Interviewer: The target is a bacterial DUF3168 domain-containing protein: MNREPIYAALFAKISAIPGLVTTSRRLRHWSDVNAVEQPALFQVQVREHQRPRKGIPALVTFRCELYLYVNTGNDLHDVTPATQLNSFMDAIEAALAPDRLTGFQTLGGTVSHCWIEGDIVTDEGVLGAQAVAIIPVNILANN

The starting design is a 64-residue minibinder: QSFEEIFEEVMDLLEEFMDEHGVSEDNADSAEEFLEERMPDMNSNVSTAIAVAMSLYLQAVKAQ

Structure prediction before any mutation:
Amino acid sequence: MNREPIYAALFAKISAIPGLVTTSRRLRHWSDVNAVEQPALFQVQVREHQRPRKGIPALVTFRCELYLYVNTGNDLHDVTPATQLNSFMDAIEAALAPDRLTGFQTLGGTVSHCWIEGDIVTDEGVLGAQAVAIIPVNILANN
Amino acid sequence: QSFEEIFEEVMDLLEEFMDEHGVSEDNADSAEEFLEERMPDMNSNVSTAIAVAMSLYLQAVKAQ
């Protein structure tokens, strides 16, 4: 099994979203990301769950988290931080939308299915100078 | 119910079918029907989970 192509395929999808200033697979704490580097999106590897089954190719479920930072307290704006955060969250969901014909998101044929599922944790700038969303992404692929 | 939970249920059913009937191309339609009959209300997640499971079944057929 080659893990790196799987994680790289996800990153290729999310890093192509228009309007992102910073994209990286190296997570940075939100206090270390300057306003001029935001909107920023970081991809993090969280866990892999292997469940071998008799007579079936081995399957691995990959869990990633996407950390989205959007600056809240910079110059005068006509757009609230929550509105911009929601716009990028919608763009992430659109970037990972399943193929209309097949019903799958295969990351260009690299995986069996990729989907957003689980609690999306948000903070609208209560803890700092940016709005934050942490988006769980799951990937199902053969070993 | 999450996709991961639905998929695990579908895969448990597929294993049950394979234990009873073995792995054969001739059984593919029967395997899919077995999964469809035993899953709750067909929604997009259930349909997707069954499609992925059947792709894996067919890979197992080719590995025979």

What is the site like?

Designer: The target's strands carry Arg51, Leu59, Thr61, Ser112, His113, Trp115, Glu117 and Leu140, while its loops contribute Arg53 through Pro57, and Phe104. Every structure and binding effect here is computed rather than measured.

Interviewer: Should we expect improvement from F3Y and E8R in the binder's helix 1, with A60M in helix 3?

Designer: The start has no reliable pose, so its contacts are unknown. Expect a decline. The variant is equally hard to place, leaving the cause unclear.

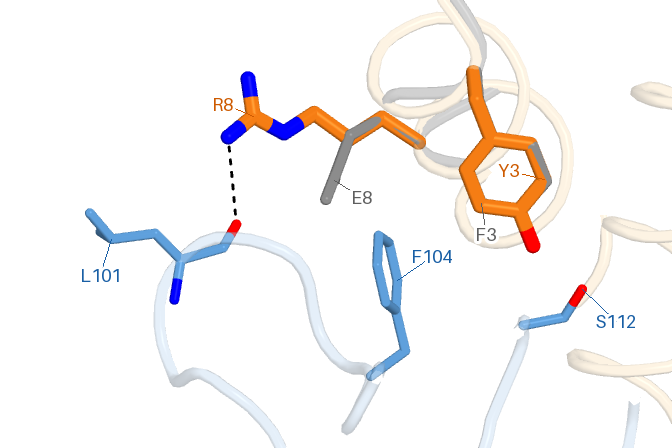
F3Y and E8R near target Leu101, Phe104 and Ser112, with the old binder overlaid on the new pose (old side chains gray, new orange, target blue). Dashes in these pictures mark polar contacts in a single prediction; some don't hold up in repeat predictions, and the text doesn't count them.

Interviewer: Is Q1M, in the opening loop, with D19E in helix 1, an upgrade or a downgrade?

Designer: Neither; a predicted sideways move, still without a dependable pose. The start remains the current lead.

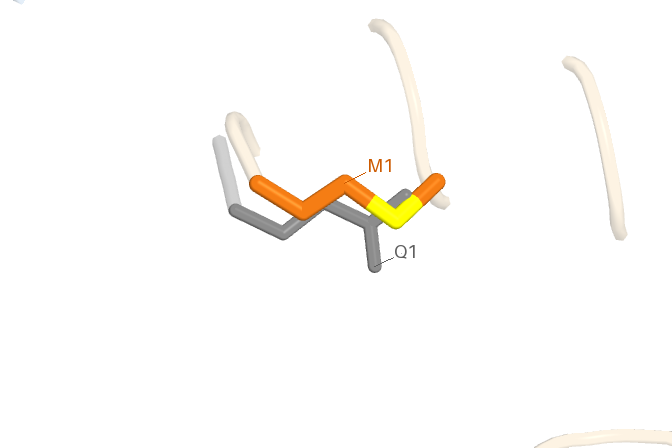
Q1M, with no target residue close enough to draw.

Interviewer: How do F7I, E8S and E15K, together in helix 1, compare with the current lead?

Designer: Predicted affinity falls short. A ring and two acids are gone, but no trustworthy contacts explain the decline.

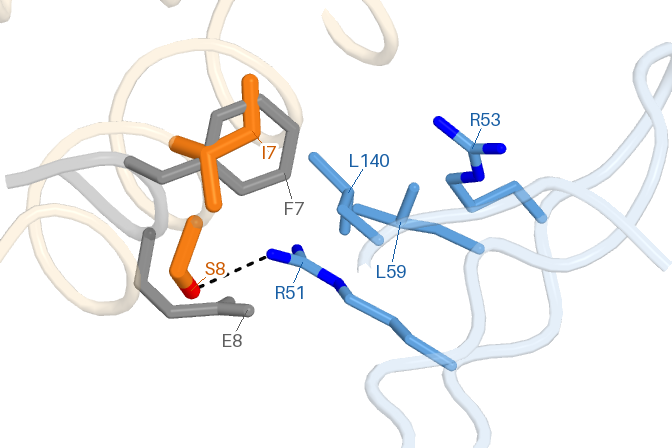
F7I and E8S near target Arg51, Arg53, Leu59 and Leu140.

Interviewer: Would binding be better or worse after F3W in helix 1 and L56I in helix 3?

Designer: Better, in the prediction, and both carry forward. A clear pose emerges: Trp3 rests against target His113, Trp115 and Leu140, with a backbone hydrogen bond to Glu117. Binder Ile56 meets the target's own Ile56. The broad indole may be an anchor, though neither mutation is isolated.

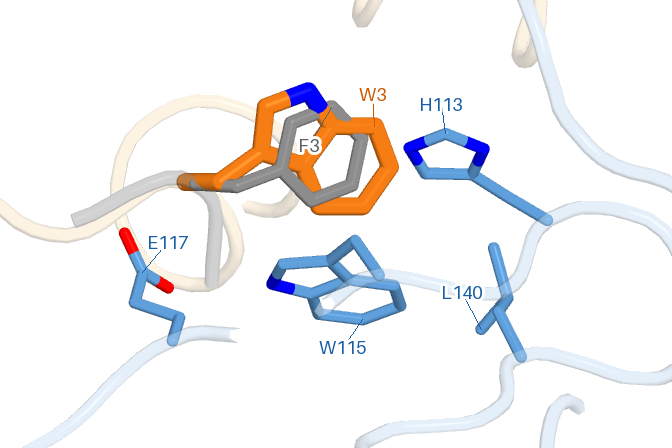
F3W near target His113, Trp115, Glu117 and Leu140.

Interviewer: Binder Ser2 grazes target Glu117, Asp12 forms a salt bridge with target Arg53, and the two Ile56 residues touch. Should S2K, D12E and I56L help?

Designer: No, expect a large decline, and an uncertain pose. Acid length or isoleucine's branching may matter, but so may the added lysine.

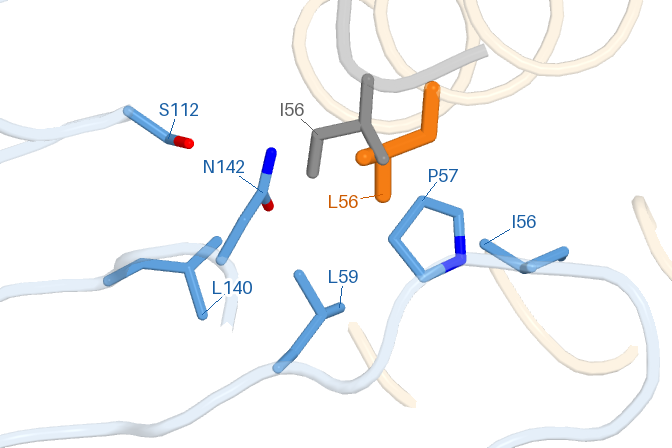
I56L near target Ile56, Pro57, Leu59, Ser112, Leu140 and Asn142.

Interviewer: Is F7L with D12M and A60E an upgrade or a downgrade?

Designer: Phe7 lies against target Leu59 and Leu140, Asp12 pairs with Arg53, and Ala60 skims target Gly55 and Ile56. A large predicted downgrade. No reliable pose remains, perhaps because aromatic packing and a salt bridge go together.

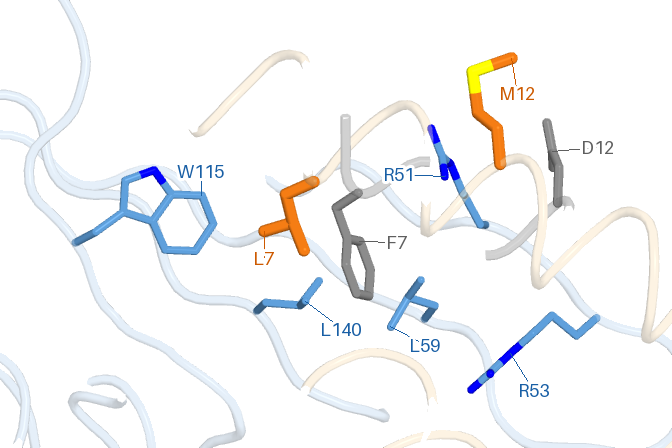
F7L and D12M near target Arg51, Arg53, Leu59, Trp115 and Leu140.

Interviewer: How does A60Y alone compare, replacing that lightly touching alanine?

Designer: It is predicted to outperform the current lead, and is kept. Tyr60 covers target Gly55 and Ile56 and hydrogen-bonds to the Gly55 backbone, apparently filling space alanine cannot. Binder Met18 also reaches Gly55, while Met11 leaves target Leu59.

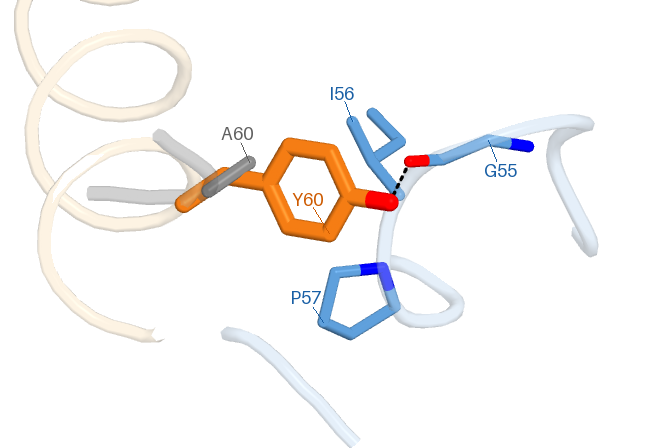
A60Y near target Gly55, Ile56 and Pro57.

Interviewer: Binder Glu15 pairs with target Arg53, and Val52 in helix 3 nestles against target Phe104, Ser112 and His113. Better or worse after E15Y and V52P?

Designer: Far worse, by prediction, with no settled pose. Tyrosine removes a complementary charge, and proline probably distorts the helix.

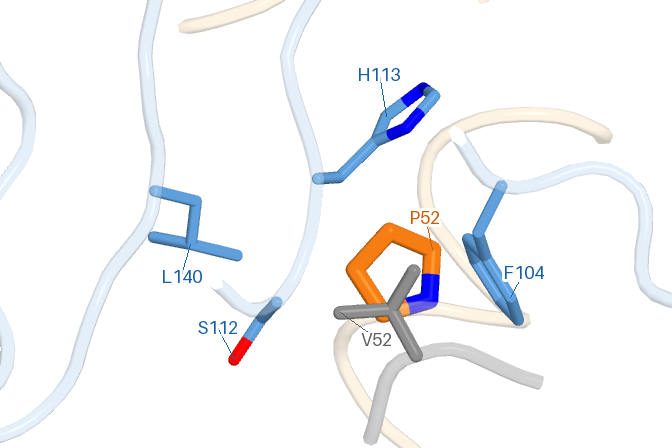
V52P near target Phe104, Ser112, His113 and Leu140.

Interviewer: Should we expect improvement from M11K, D12E and V52I?

Designer: Met11 and Asp12 both contact target Arg53, and Val52 occupies the Phe104 patch. Expect a steep decline. The pose becomes doubtful: lysine may repel the arginine, or the larger replacements at 12 and 52 may fit poorly.

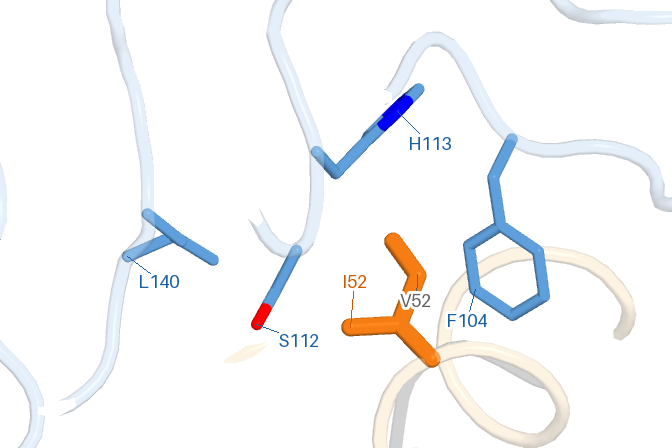
V52I near target Phe104, Ser112, His113 and Leu140.

Interviewer: Is E4R with A51S and V52L an upgrade or a downgrade?

Designer: Glu4 pairs with target Arg51 and hydrogen-bonds to Thr61, while Ala51 and Val52 touch target Phe104. A large downgrade is predicted, without a clear pose. Charge repulsion, serine's polarity and crowding by leucine are all plausible causes.

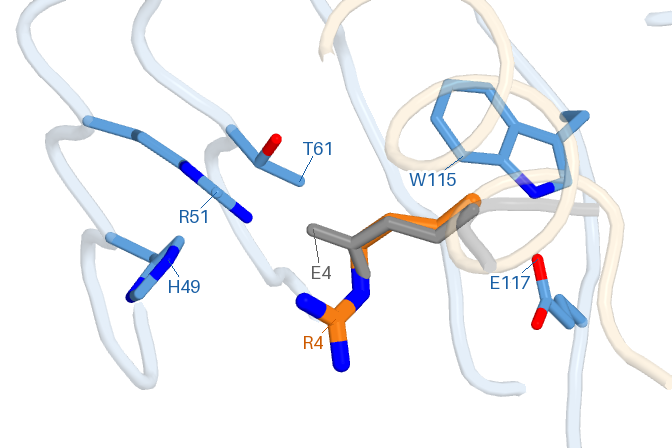
E4R near target His49, Arg51, Thr61, Trp115 and Glu117.

Interviewer: Binder Ile6 has no lasting target contact, while Tyr60 holds the target's Gly55 loop. How does I6V with Y60A compare?

Designer: It falls short in predicted affinity. Val6 makes no steady contact either, and Ala60 merely brushes target Ile56. Given A60Y's effect alone, losing tyrosine is the likely cause.

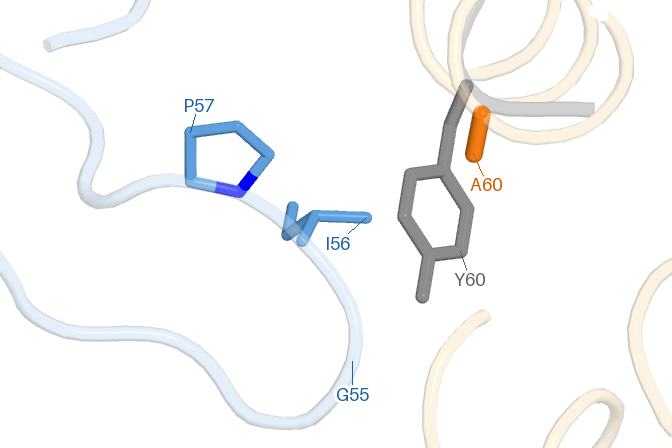
Y60A near target Gly55, Ile56 and Pro57.

Interviewer: Binder Phe7 covers target Leu59 and Leu140, and Glu8 bridges target Arg51 and Arg53. Better or worse after F7I and E8R?

Designer: Much worse, the prediction says, and the placement is unreliable. Arginine would face two like charges, and isoleucine may not fill the ring's space.

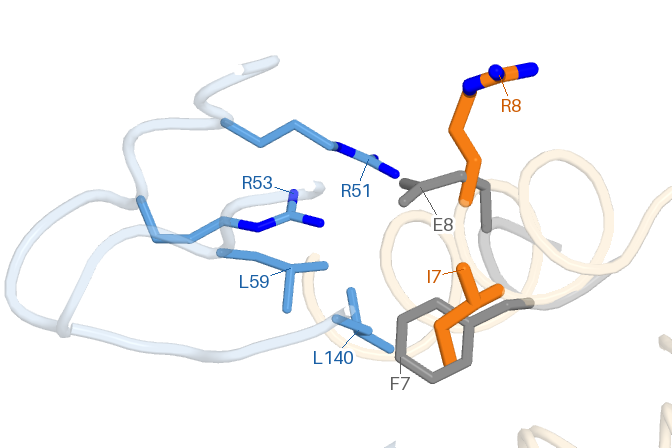
E8R and F7I near target Arg51, Arg53, Leu59 and Leu140.

Interviewer: Binder Glu4 engages target Arg51 and Thr61, while Ile6 and helix 3's Asn45 lack steady partners. Should E4L, I6V and N45K help?

Designer: Yes, improvement is expected, and all three carry forward. Leu4 rests on Thr61, Lys45 forms a salt bridge with target Glu117, and Val6 stays unengaged. Binder Asp12 picks up Arg51, and Met11 regains target Leu59. The new charge pairs may outweigh the lost one, though individual credit is uncertain.

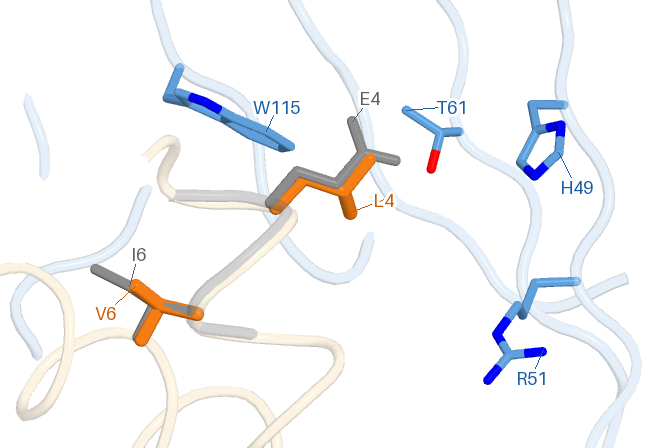
E4L and I6V near target His49, Arg51, Thr61 and Trp115.

Interviewer: Is D12G with K45R and Y60E an upgrade or a downgrade?

Designer: On the target, Asp12 holds both arginines, Lys45 holds Glu117, and Tyr60 spans Gly55 to Pro57. A predicted downgrade. Arg45 preserves its bridge, but Gly12 has no steady partner and Glu60 keeps only target Ile56. A new hydrogen bond from binder Gln59 to target Asn142 apparently cannot compensate.

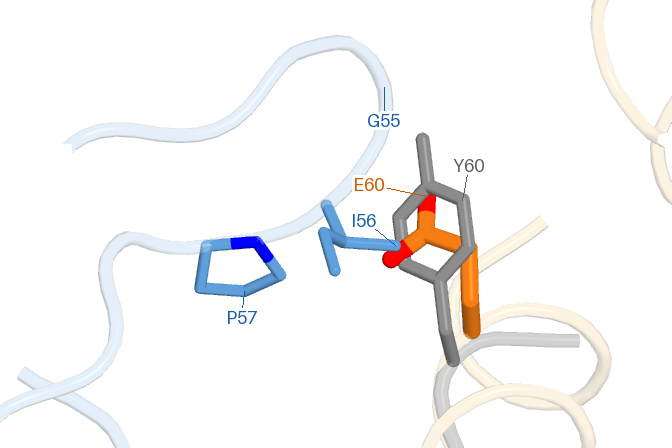
Y60E near target Gly55, Ile56 and Pro57.

Interviewer: How does E8D with M11L and S47L compare with the current lead?

Designer: Glu8 bridges both target arginines, Met11 touches target Arg53 and Leu59, and Ser47 in helix 3 has no regular partner. Predicted affinity matches closely, so the current lead stays. Asp8 keeps both bridges, Leu11 meets target Arg53 and Ile56, and Leu47 remains unengaged. Leu4 gains target Trp115 while Asp12 loses Arg51, possibly an even trade.

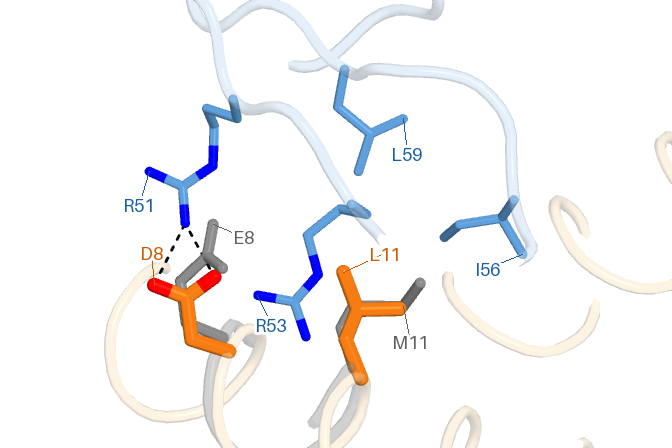
M11L and E8D near target Arg51, Arg53, Ile56 and Leu59.

Interviewer: Binder Glu8 and Glu15 engage the target's arginine patch, and Ala51 touches its Phe104. Better or worse after E8P, E15K and A51G?

Designer: Far worse, as modelled, with no convincing pose. Two acids facing arginine disappear, and proline and glycine may each destabilize a helix.

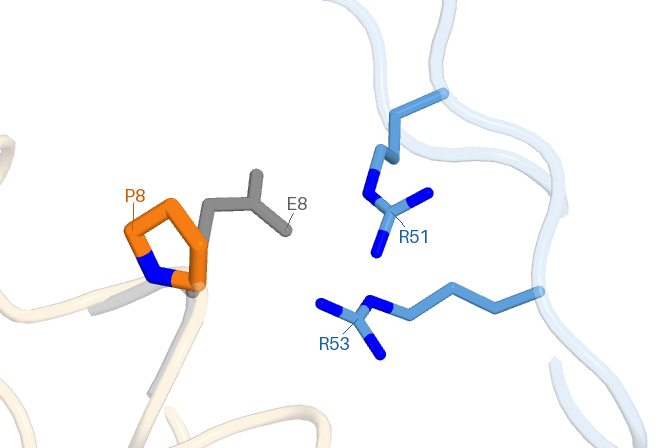
E8P near target Arg51 and Arg53, with the variant overlaid on the earlier design's pose.

Interviewer: Should we expect improvement from E8A, K45L and I56A?

Designer: Glu8 and Lys45 make their salt bridges, and binder Ile56 now sits against target Ser112. Expect a large decline. The pose turns uncertain, plausibly because charge pairing and packing are stripped away together.

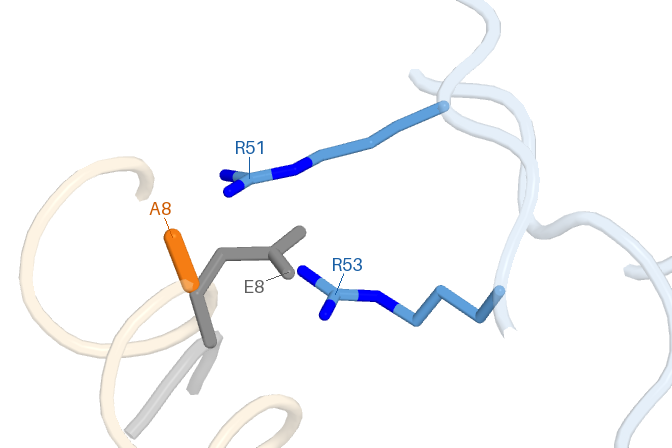
E8A near target Arg51 and Arg53.

Interviewer: Is E8D with M11L and E37K an upgrade or a downgrade?

Designer: Glu8 bridges the target arginines, Met11 touches target Arg53 and Leu59, and Glu37 in helix 2 lacks steady target contact. A predicted upgrade, so all three stay. Asp8 retains both bridges, and Leu11 meets target Arg53 and Ile56. Leu4 gains target Trp115 and Thr48 gains target His113, while Asp12 loses Arg51 and Tyr60 loses some loop packing.

The earlier E8D and M11L variant only tied, so the difference lies in having E37K instead of S47L. Lys37 has no steady target partner, so direct contacts don't explain it.

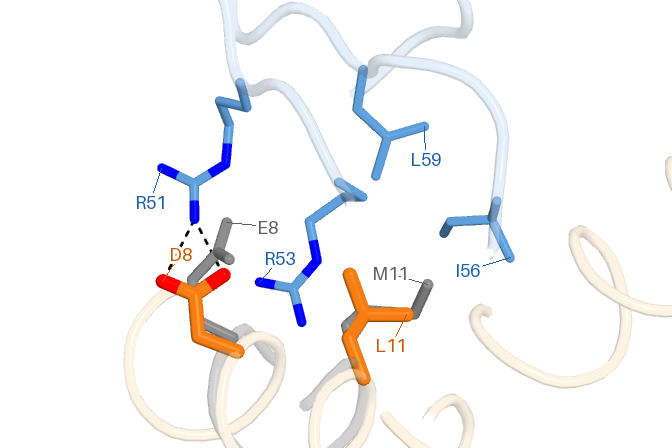
M11L and E8D near target Arg51, Arg53, Ile56 and Leu59.

Interviewer: Which design is best overall?

Designer: That variant, carrying F3W, E4L, I6V, E8D, M11L, E37K, N45K, L56I and A60Y. It has a confidently modelled interface and is predicted to bind far better than the start: QSWLEVFDEVLDLLEEFMDEHGVSEDNADSAEEFLEKRMPDMNSKVSTAIAVAMSIYLQYVKAQ

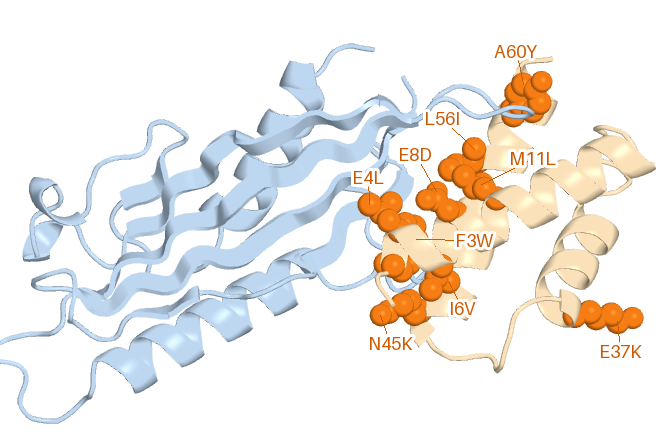
The final complex, with the target pale blue, the binder pale orange and side chains differing from the start as orange spheres.

Interviewer: What does this target want from a binder?

Designer: The predictions favor nonpolar packing and matched charges along two helices. In helix 1, aromatic Trp3 and Phe7 cover target His113, Trp115, Leu59 and Leu140, supported by leucines at 4 and 11. Acids at 8, 12, 15 and 19 face target Arg51, Arg53 and Lys54.

In helix 3, they favor a positive residue at 45 for target Glu117, small nonpolar Ala51 and Val52 against target Phe104, isoleucine at 56 against target Leu59 and Ser112, and Tyr60 reaching the target's Gly55 backbone.

They argue against positive charges facing the arginines, shrinking the side chains at 7 or 60, enlarging Val52, and putting proline or glycine in these helices. Most of those warnings come from combined mutations, so each is an inference.